Substitutions in a nanobody against a KTSC domain protein

The target is a KTSC domain-containing protein from Pedobacter agri, and the sequence used may be a single domain of it. The binder is a nanobody. All structures and changes in binding described here come from computation, not from measurement.

Target sequence: MKKVTLLNQSFNVHDRLEQFNVNIAQSSSVSFFGSNPNTGSMFVQFKNGGTYIYSGVTPEVRKEMHTAPSIGSFISKNLVKKFPSEKLEGKGIFS

Starting nanobody: QVQLQESGGGLVQPGGSLRLSCAASGTTISLGVFGWYRQAPGKERELVASIDFEGDIDYAESVEGRFTISRDNVKNTLYLQMNSLKPEDTAMYYCRDELEHSWGQGTQVTVSS

The two are predicted to dock like this:
Amino acid sequence: MKKVTLLNQSFNVHDRLEQFNVNIAQSSSVSFFGSNPNTGSMFVQFKNGGTYIYSGVTPEVRKEMHTAPSIGSFISKNLVKKFPSEKLEGKGIFS
Amino acid sequence: QVQLQESGGGLVQPGGSLRLSCAASGTTISLGVFGWYRQAPGKERELVASIDFEGDIDYAESVEGRFTISRDNVKNTLYLQMNSLKPEDTAMYYCRDELEHSWGQGTQVTVSS
């Protein structure tokens, strides 16, 4: 089980997310997000919902996420409706 | 399991109004991204309106100012108020849960004199 340290706290990482970078989201709706640098996949974990892996995400979309004024709004407008996804069983990132 | 059931379609004269409803179970409308789509015969299914978990709303240009998407969190129901209807609005209308990729079965809207 992979672990990551974020803001001096240790988190477990779901096996499906082992190759992903993990970022804490500054959002009322999103807890974590990240990308797999080798595949162009991104994951999003919602605070009261599931964890989803999006595939085929273009480099332009991945780059724009870092400058978005609202990460939650960016995800809903540019990721959710634009790329295919898979819902993970259980939590993606957990303590 | 997500289930989405549309209702409220029908036959209406140009300039008339309809309100579509999409009752949801197995998903929570206020926590997701939900949309209304439509498909006219021989055309691709197109997005009409969407509302996300932050309350942000988008409309297709062809319906902006005439259609209003909304939701009732107590009833867990998505709505589309359609005003000033035109013959080109004739289509099967579907609601969709964008996070789960789930579709309703659709409700027919026919605008004809």
């Amino acid at each position: 089980m992979k672990k990551v340290t974020l803001l001096n706290q240790s988190f477990n990482v779901h096996d499906r997310l082992e190759q992903f970078n993990v970022n804490i989201a500054q959002s009322s709706s999103v807890s974590f997000f990240g990308s797999n640098p080798n595949t162009g996949s991104m994951f999003v974990q919602f605070k009261n919902g599931g964890t989803y892996i999006y595939s085929g995400v273009t480099p332009e979309v991945r780059k724009e996420m870092h400058t978005a004024p609202s990460i939650g709004s960016f995800i809903s407008k540019n990721l959710v409706k634009k790329f295919p996804s898979e819902k993970l069983e259980g939590k993606g990132i957990f303590s | 399991q997500v289930q989405l059931q549309e209702s409220g379609g029908g036959l209406v004269q140009p300039g008339g109004s309809l309100r579509l409803s999409c009752a949801a179970s197995g998903t929570t409308i206020s926590l997701g991204v939900f949309g209304w789509y439509r498909q006219a015969p021989g055309k691709e299914r197109e997005l009409v309106a969407s509302i996300d978990f932050e309350g942000d709303i988008d409309y297709a240009e062809s319906v902006e100012g005439r259609f209003t998407i909304s939701r009732d969190n107590v009833k867990n129901t998505l709505y589309l108020q359609m005003n000033s209807l035109k013959p080109e609005d004739t289509a099967m209308y579907y609601c969709r849960d964008e996070l789960e990729h789930s579709w309703g079965q659709g409700t027919q809207v026919t605008v004809s004199s």

Numbering runs sequentially along each chain and follows no antibody scheme. In the starting model, the nanobody's CDR2 lies along a helical stretch of the target. Its S50, D52, E54 and D56 hydrogen-bond to target K81, S76, S70 and S73, respectively, and its F53 sits among target S29, F46, G72 and S76. From CDR1, V33 rests on target V80. In CDR3, E98 lies against target K81, and L99 meets target F46, Y52 and V80. Binder E100 hydrogen-bonds to target Y52 and forms a salt bridge with K87, while binder H101 hydrogen-bonds to target S85. Each trial is built on and compared with the parent, the best design so far.

Trial 1, L99A, is computed to be strongly unfavorable. The leucine covers a hydrophobic patch formed by target F46, Y52 and V80. The alanine variant cannot be placed reliably, but a lone methyl group probably leaves much of that patch uncovered.

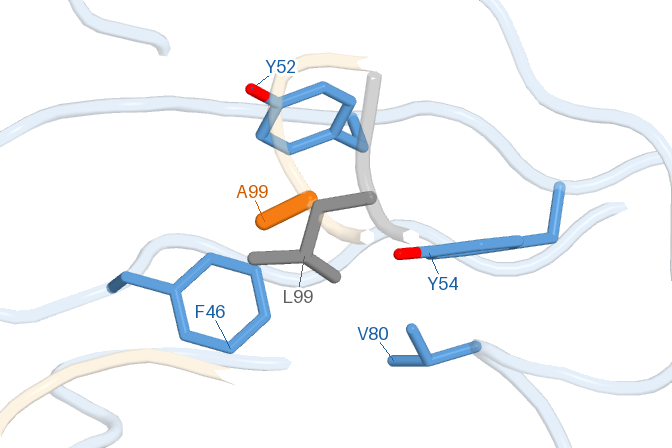
L99A beside target F46, Y52, Y54 and V80, with the old side chain in gray, the new one in orange and target residues in blue. Only one of the repeated predictions is pictured each time, with dashes for its possible hydrogen bonds; some don't hold up in repeat predictions, and the text doesn't count them.

In trial 2, F53S ranks lower than the parent. The phenylalanine lies against target S29, F46, G72 and S76, a surface that a small polar serine is unlikely to span. This is an inference, since the variant has no dependable bound model.

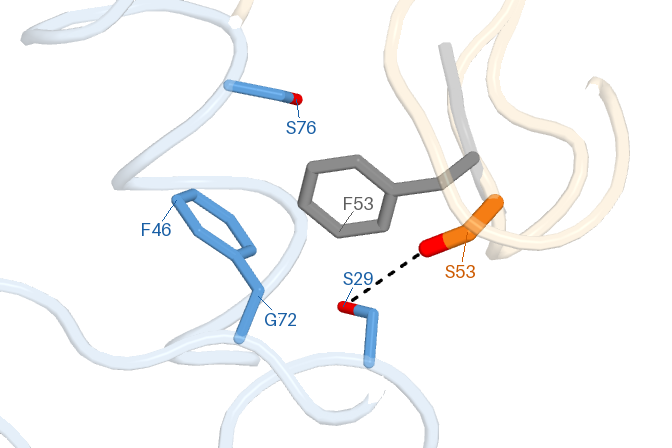
F53S with target S29, F46, G72 and S76.

Trial 3 makes D56N, and the ranking is essentially unchanged. Like aspartate, asparagine hydrogen-bonds to target S73 and rests against K77. The negative charge seems to add little here despite the nearby lysine, and D56 stays.

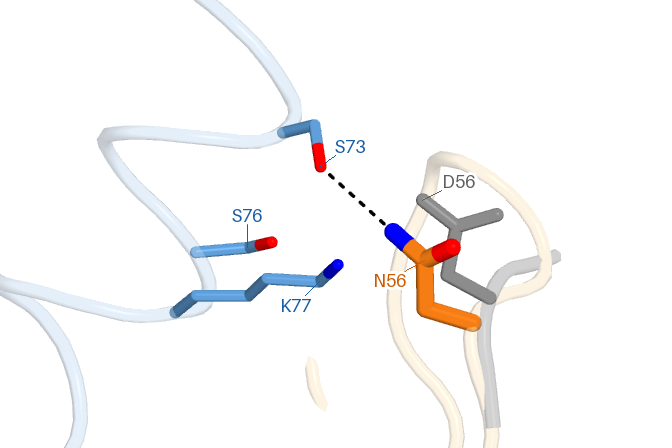
D56N near target S73, S76 and K77.

F53L, in trial 4, is computed to be unfavorable. Leucine keeps this CDR2 position hydrophobic but lacks the flat ring that meets target F46 and G72. Its own contacts are uncertain, though the result suggests that hydrophobicity alone is not enough.

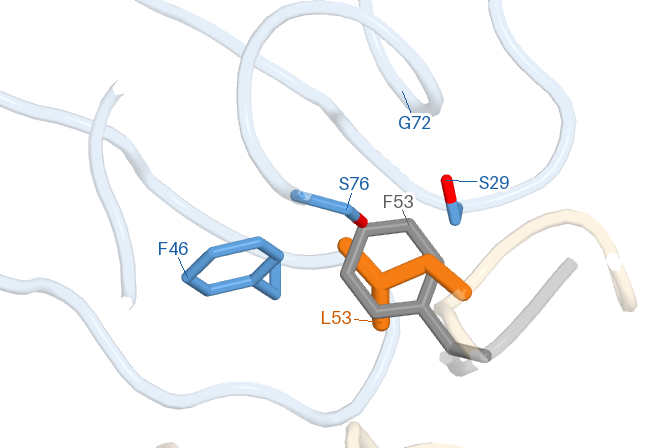
F53L among target S29, F46, G72 and S76.

Trial 5, F53I, ranks far lower. No trustworthy placement emerges to compare with that of the phenylalanine. Isoleucine branches next to the backbone, which may be an awkward shape for the space between target F46 and the helix.

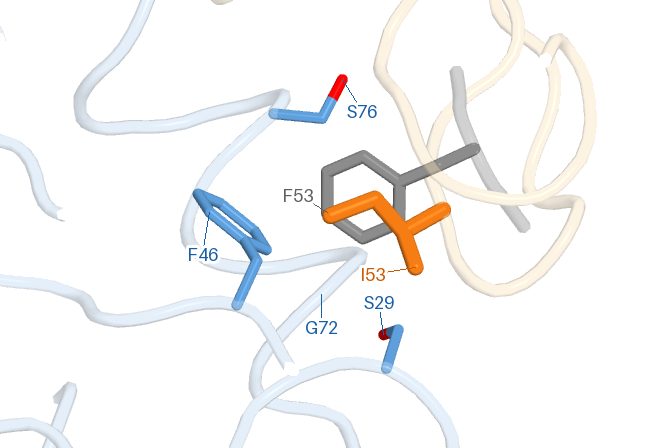
F53I beside target S29, F46, G72 and S76.

Trial 6 introduces L99F, which is computed to be unfavorable. A ring might seem a natural partner for target F46 and Y52, but the model does not settle on how this variant binds. Together with the alanine result, this suggests a site suited to leucine's size and shape.

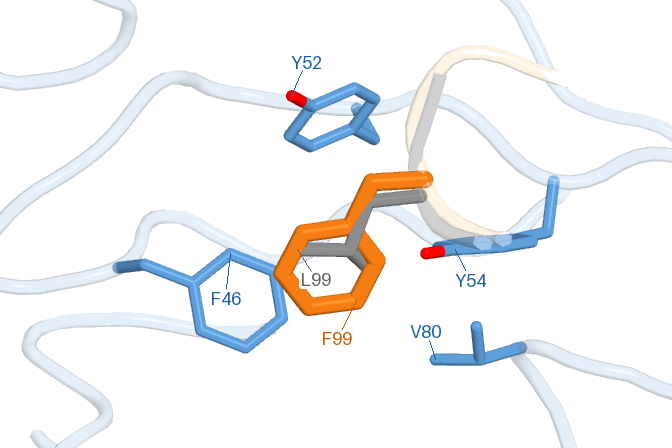
L99F with target F46, Y52, Y54 and V80.

With D56S in trial 7, the design ranks about level with the parent. Serine gives up the hydrogen bond to target S73 and forms one to K77, which the aspartate leans against. The position appears to tolerate different small polar residues, and the substitution is not kept.

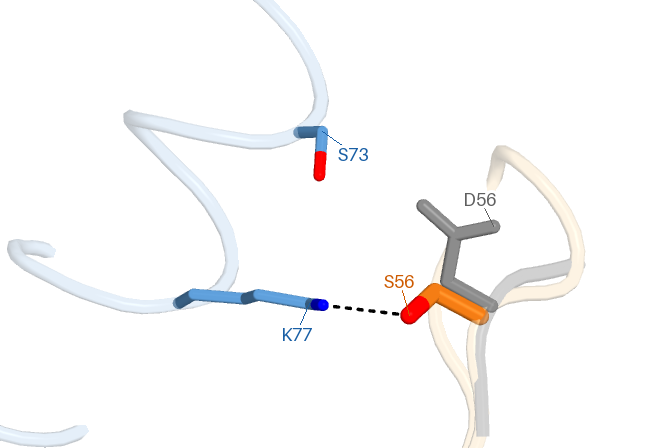
D56S next to target S73 and K77.

Trial 8, D58N, ranks lower. This CDR2 aspartate only grazes target K77 and K81, and the variant's placement is uncertain, so direct contacts do not explain the loss. Longer-range attraction between the acid and the lysines is one possibility.

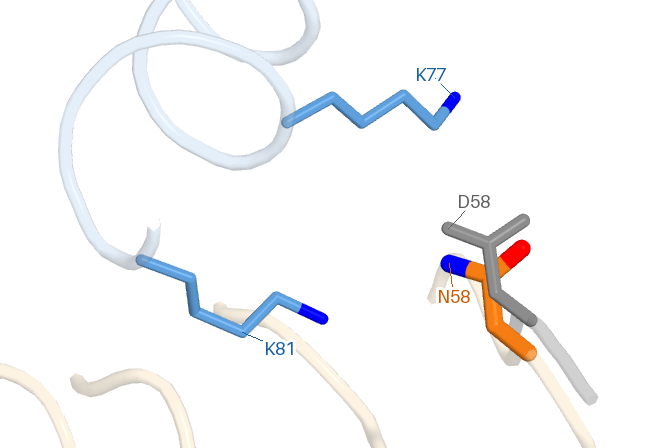
D58N near target K77 and K81.

In trial 9, L31F is computed to be favorable. The CDR1 leucine hardly reaches target N48, whereas phenylalanine settles against this loop residue. Binder E54 also gains a hydrogen bond to target S29. The larger side chain plausibly extends the interface, and the L31F design becomes the parent.

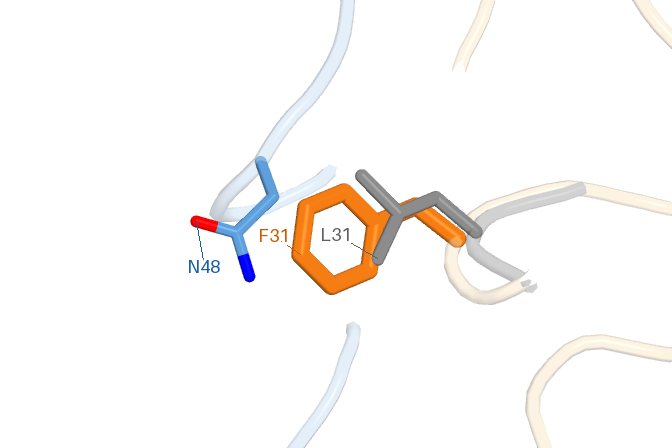
L31F beside target N48.

Trial 10 makes E98F, which ranks higher. Both side chains lie against target K81, but now binder V33 also contacts that lysine and binder D58 forms a salt bridge with it. The ring may suit the lysine's hydrocarbon stem while leaving its charged tip to D58. The parent now carries L31F/E98F.

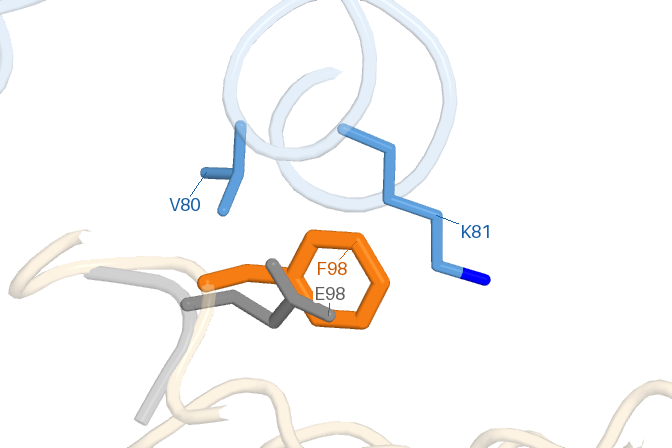
E98F with target V80 and K81.

F53M, in trial 11, is computed to be unfavorable. Methionine still reaches target S29 and F46 but loses G72 and S76. A flexible chain apparently cannot cover the helical side of this site as the ring does.

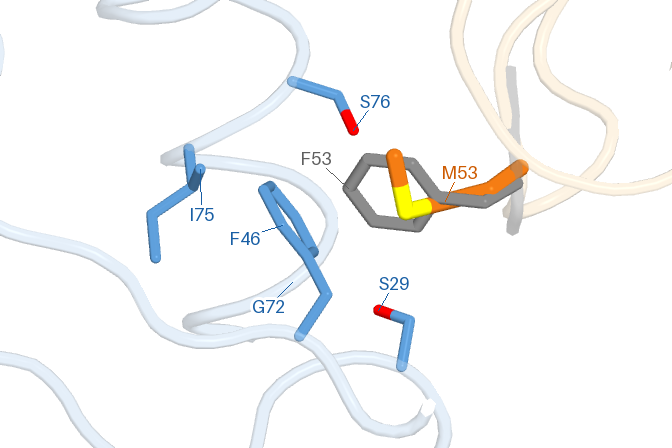
F53M among target S29, F46, G72, I75 and S76.

In trial 12, S50G ranks below the parent. The serine's hydrogen bond to target K81 disappears, and glycine makes only marginal contact there. Binder D56 gains contact with target K77, but this seems not to make up for the missing hydroxyl.

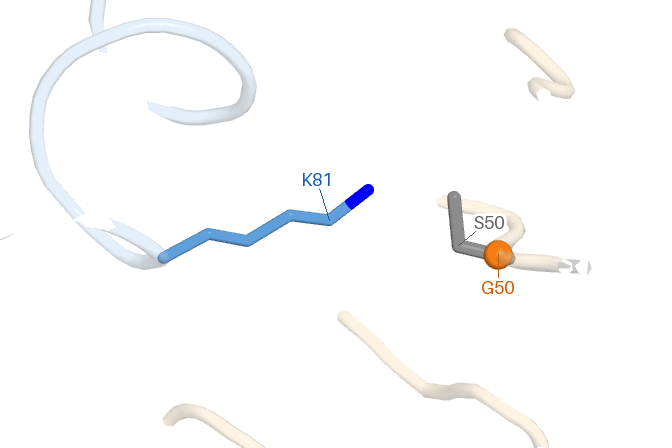
S50G next to target K81.

Trial 13, F53Y, is computed to be favorable. Tyrosine retains the ring's contacts with target S29, F46, G72 and S76 and adds hydrogen bonds to the backbone of G72 and S76. Binder E100 also comes to rest against target K87. The hydroxyl likely anchors the ring to the helix at no cost in fit, and L31F/F53Y/E98F is carried forward.

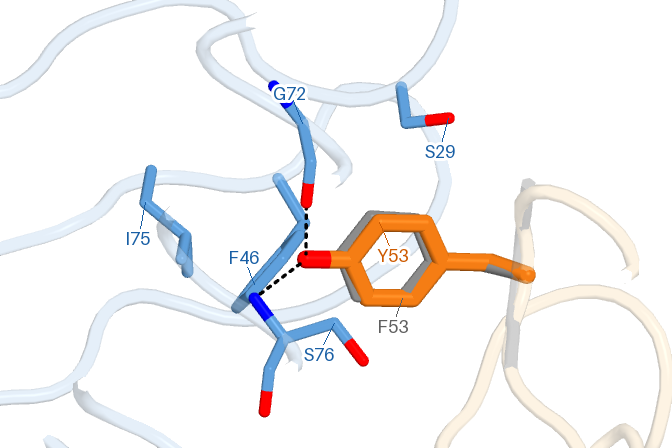
F53Y with target S29, F46, G72, I75 and S76.

Trial 14 introduces L99Y, and the design ranks far lower. Tyrosine touches target F46, Y52 and V80 just as leucine does, while neighboring binder E100 loses its close fit against target K87. These contacts do not fully explain so large a drop. As with phenylalanine, the bulk of a ring may disturb how CDR3 sits.

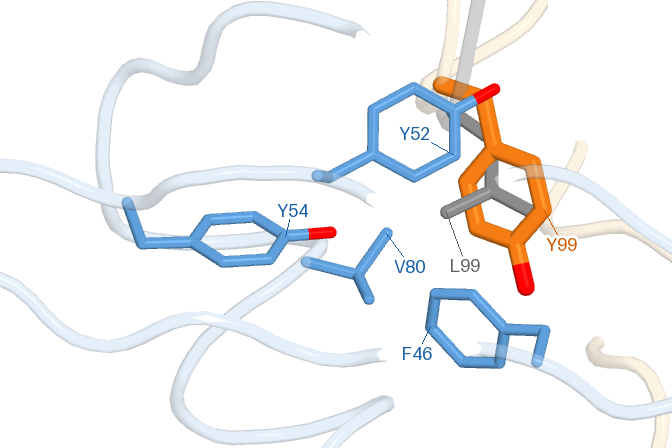
L99Y beside target F46, Y52, Y54 and V80.

D52T, in trial 15, is computed to be strongly unfavorable. Threonine stays against target S76 but loses the hydrogen bond to it. Although binder E54 gains a bond to the backbone of target S73, CDR3 loses the packing of L99 against target Y52 and of E100 against target K87. The aspartate may therefore help to set the position of the whole nanobody.

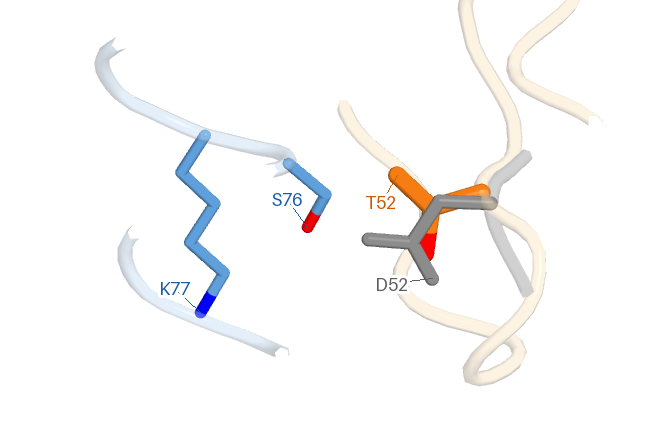
D52T near target S76 and K77.

In trial 16, Y53N ranks far below the parent. Asparagine touches and hydrogen-bonds to target S29 but gives up F46, G72 and S76, including the backbone bonds. Binder E54 picks up hydrogen bonds to target S27 and S28, yet polar contacts with this loop appear to be a poor exchange for the ring.

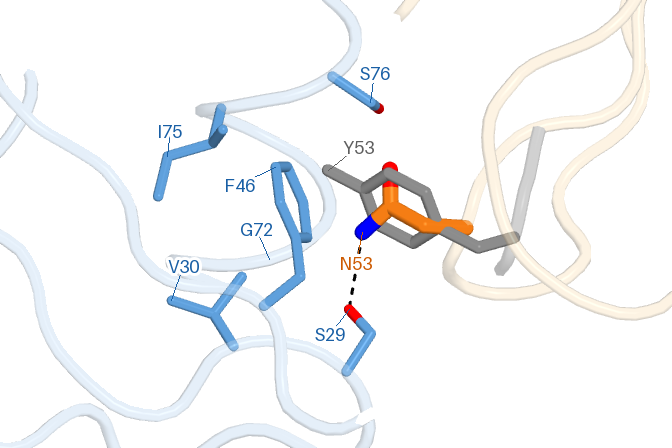
Y53N among target S29, V30, F46, G72, I75 and S76.

Trial 17 makes V33I, which is computed to be unfavorable. Isoleucine keeps target V80 but contacts S76 in place of K81, and binder D56 loses its hydrogen bond to target S73. The added carbon in CDR1 may be enough to nudge CDR2 out of position.

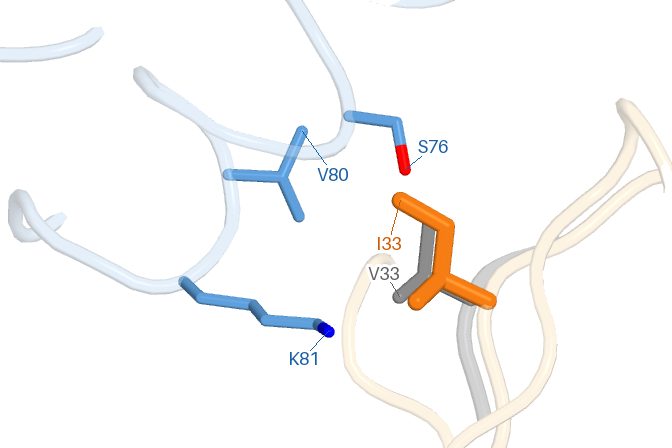
V33I with target S76, V80 and K81.

Y53I, in trial 18, ranks far lower. Isoleucine meets target S29, F46 and G72 but loses S76 and the backbone hydrogen bonds. Binder F31 and F98 gain contact with target F46 and V80, respectively, while binder D52 loses its bond to target S76 and binder E100 its packing against target K87. As with F53I, a branched aliphatic side chain seems unable to stand in for the ring.

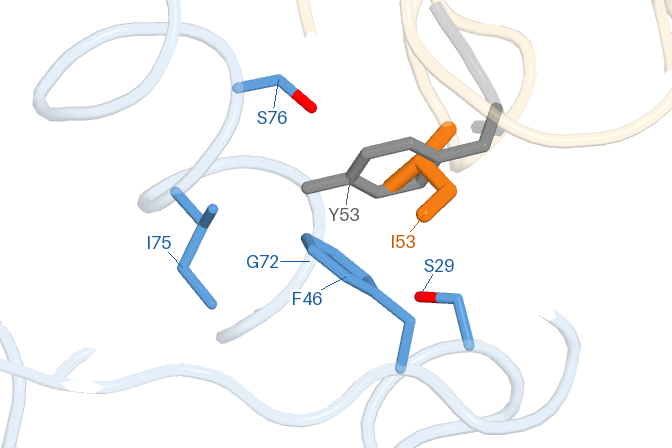
Y53I beside target S29, F46, G72, I75 and S76.

The best design overall is L31F/F53Y/E98F. It ranks far higher than the starting nanobody, and its interface is predicted with confidence.

Final sequence: QVQLQESGGGLVQPGGSLRLSCAASGTTISFGVFGWYRQAPGKERELVASIDYEGDIDYAESVEGRFTISRDNVKNTLYLQMNSLKPEDTAMYYCRDFLEHSWGQGTQVTVSS

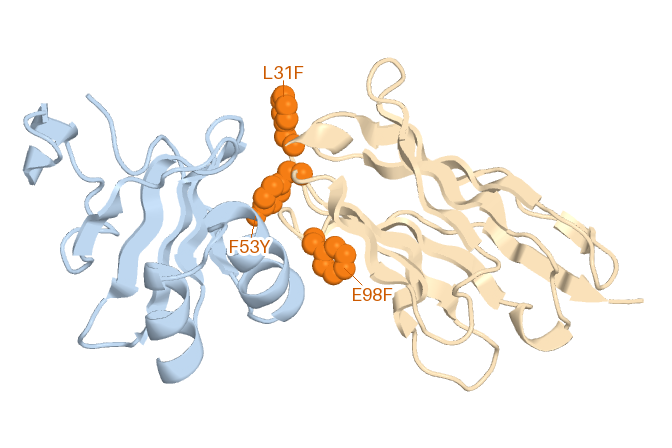
The final complex, with the target in pale blue, the binder in pale orange and the side chains changed by L31F/F53Y/E98F as orange spheres.

Against this target, the predictions favor a binder with two differently shaped anchors around target F46. Binder position 53 calls for an aromatic ring, best of all tyrosine, which also bonds to the target backbone at G72 and S76. Position 99 does best with leucine against target F46, Y52 and V80. Phenylalanine is preferred to the starting residue at binder position 31, beside target N48, and at 98, along target K81, while valine is preferred to isoleucine at 33.

Around these, the predictions favor keeping binder D52 for its hydrogen bond to target S76, and binder S50 and D58 as polar and charged partners for target K81. Binder position 56 accepts asparagine or serine, at least in the starting design. Binder E54, E100 and H101 also make polar contacts, but no trial tests them. The changes to avoid are nonaromatic residues at 53, alanine or a ring at 99, extra bulk at 33, and loss of the hydroxyl at 50 or the carboxylate at 52 or 58.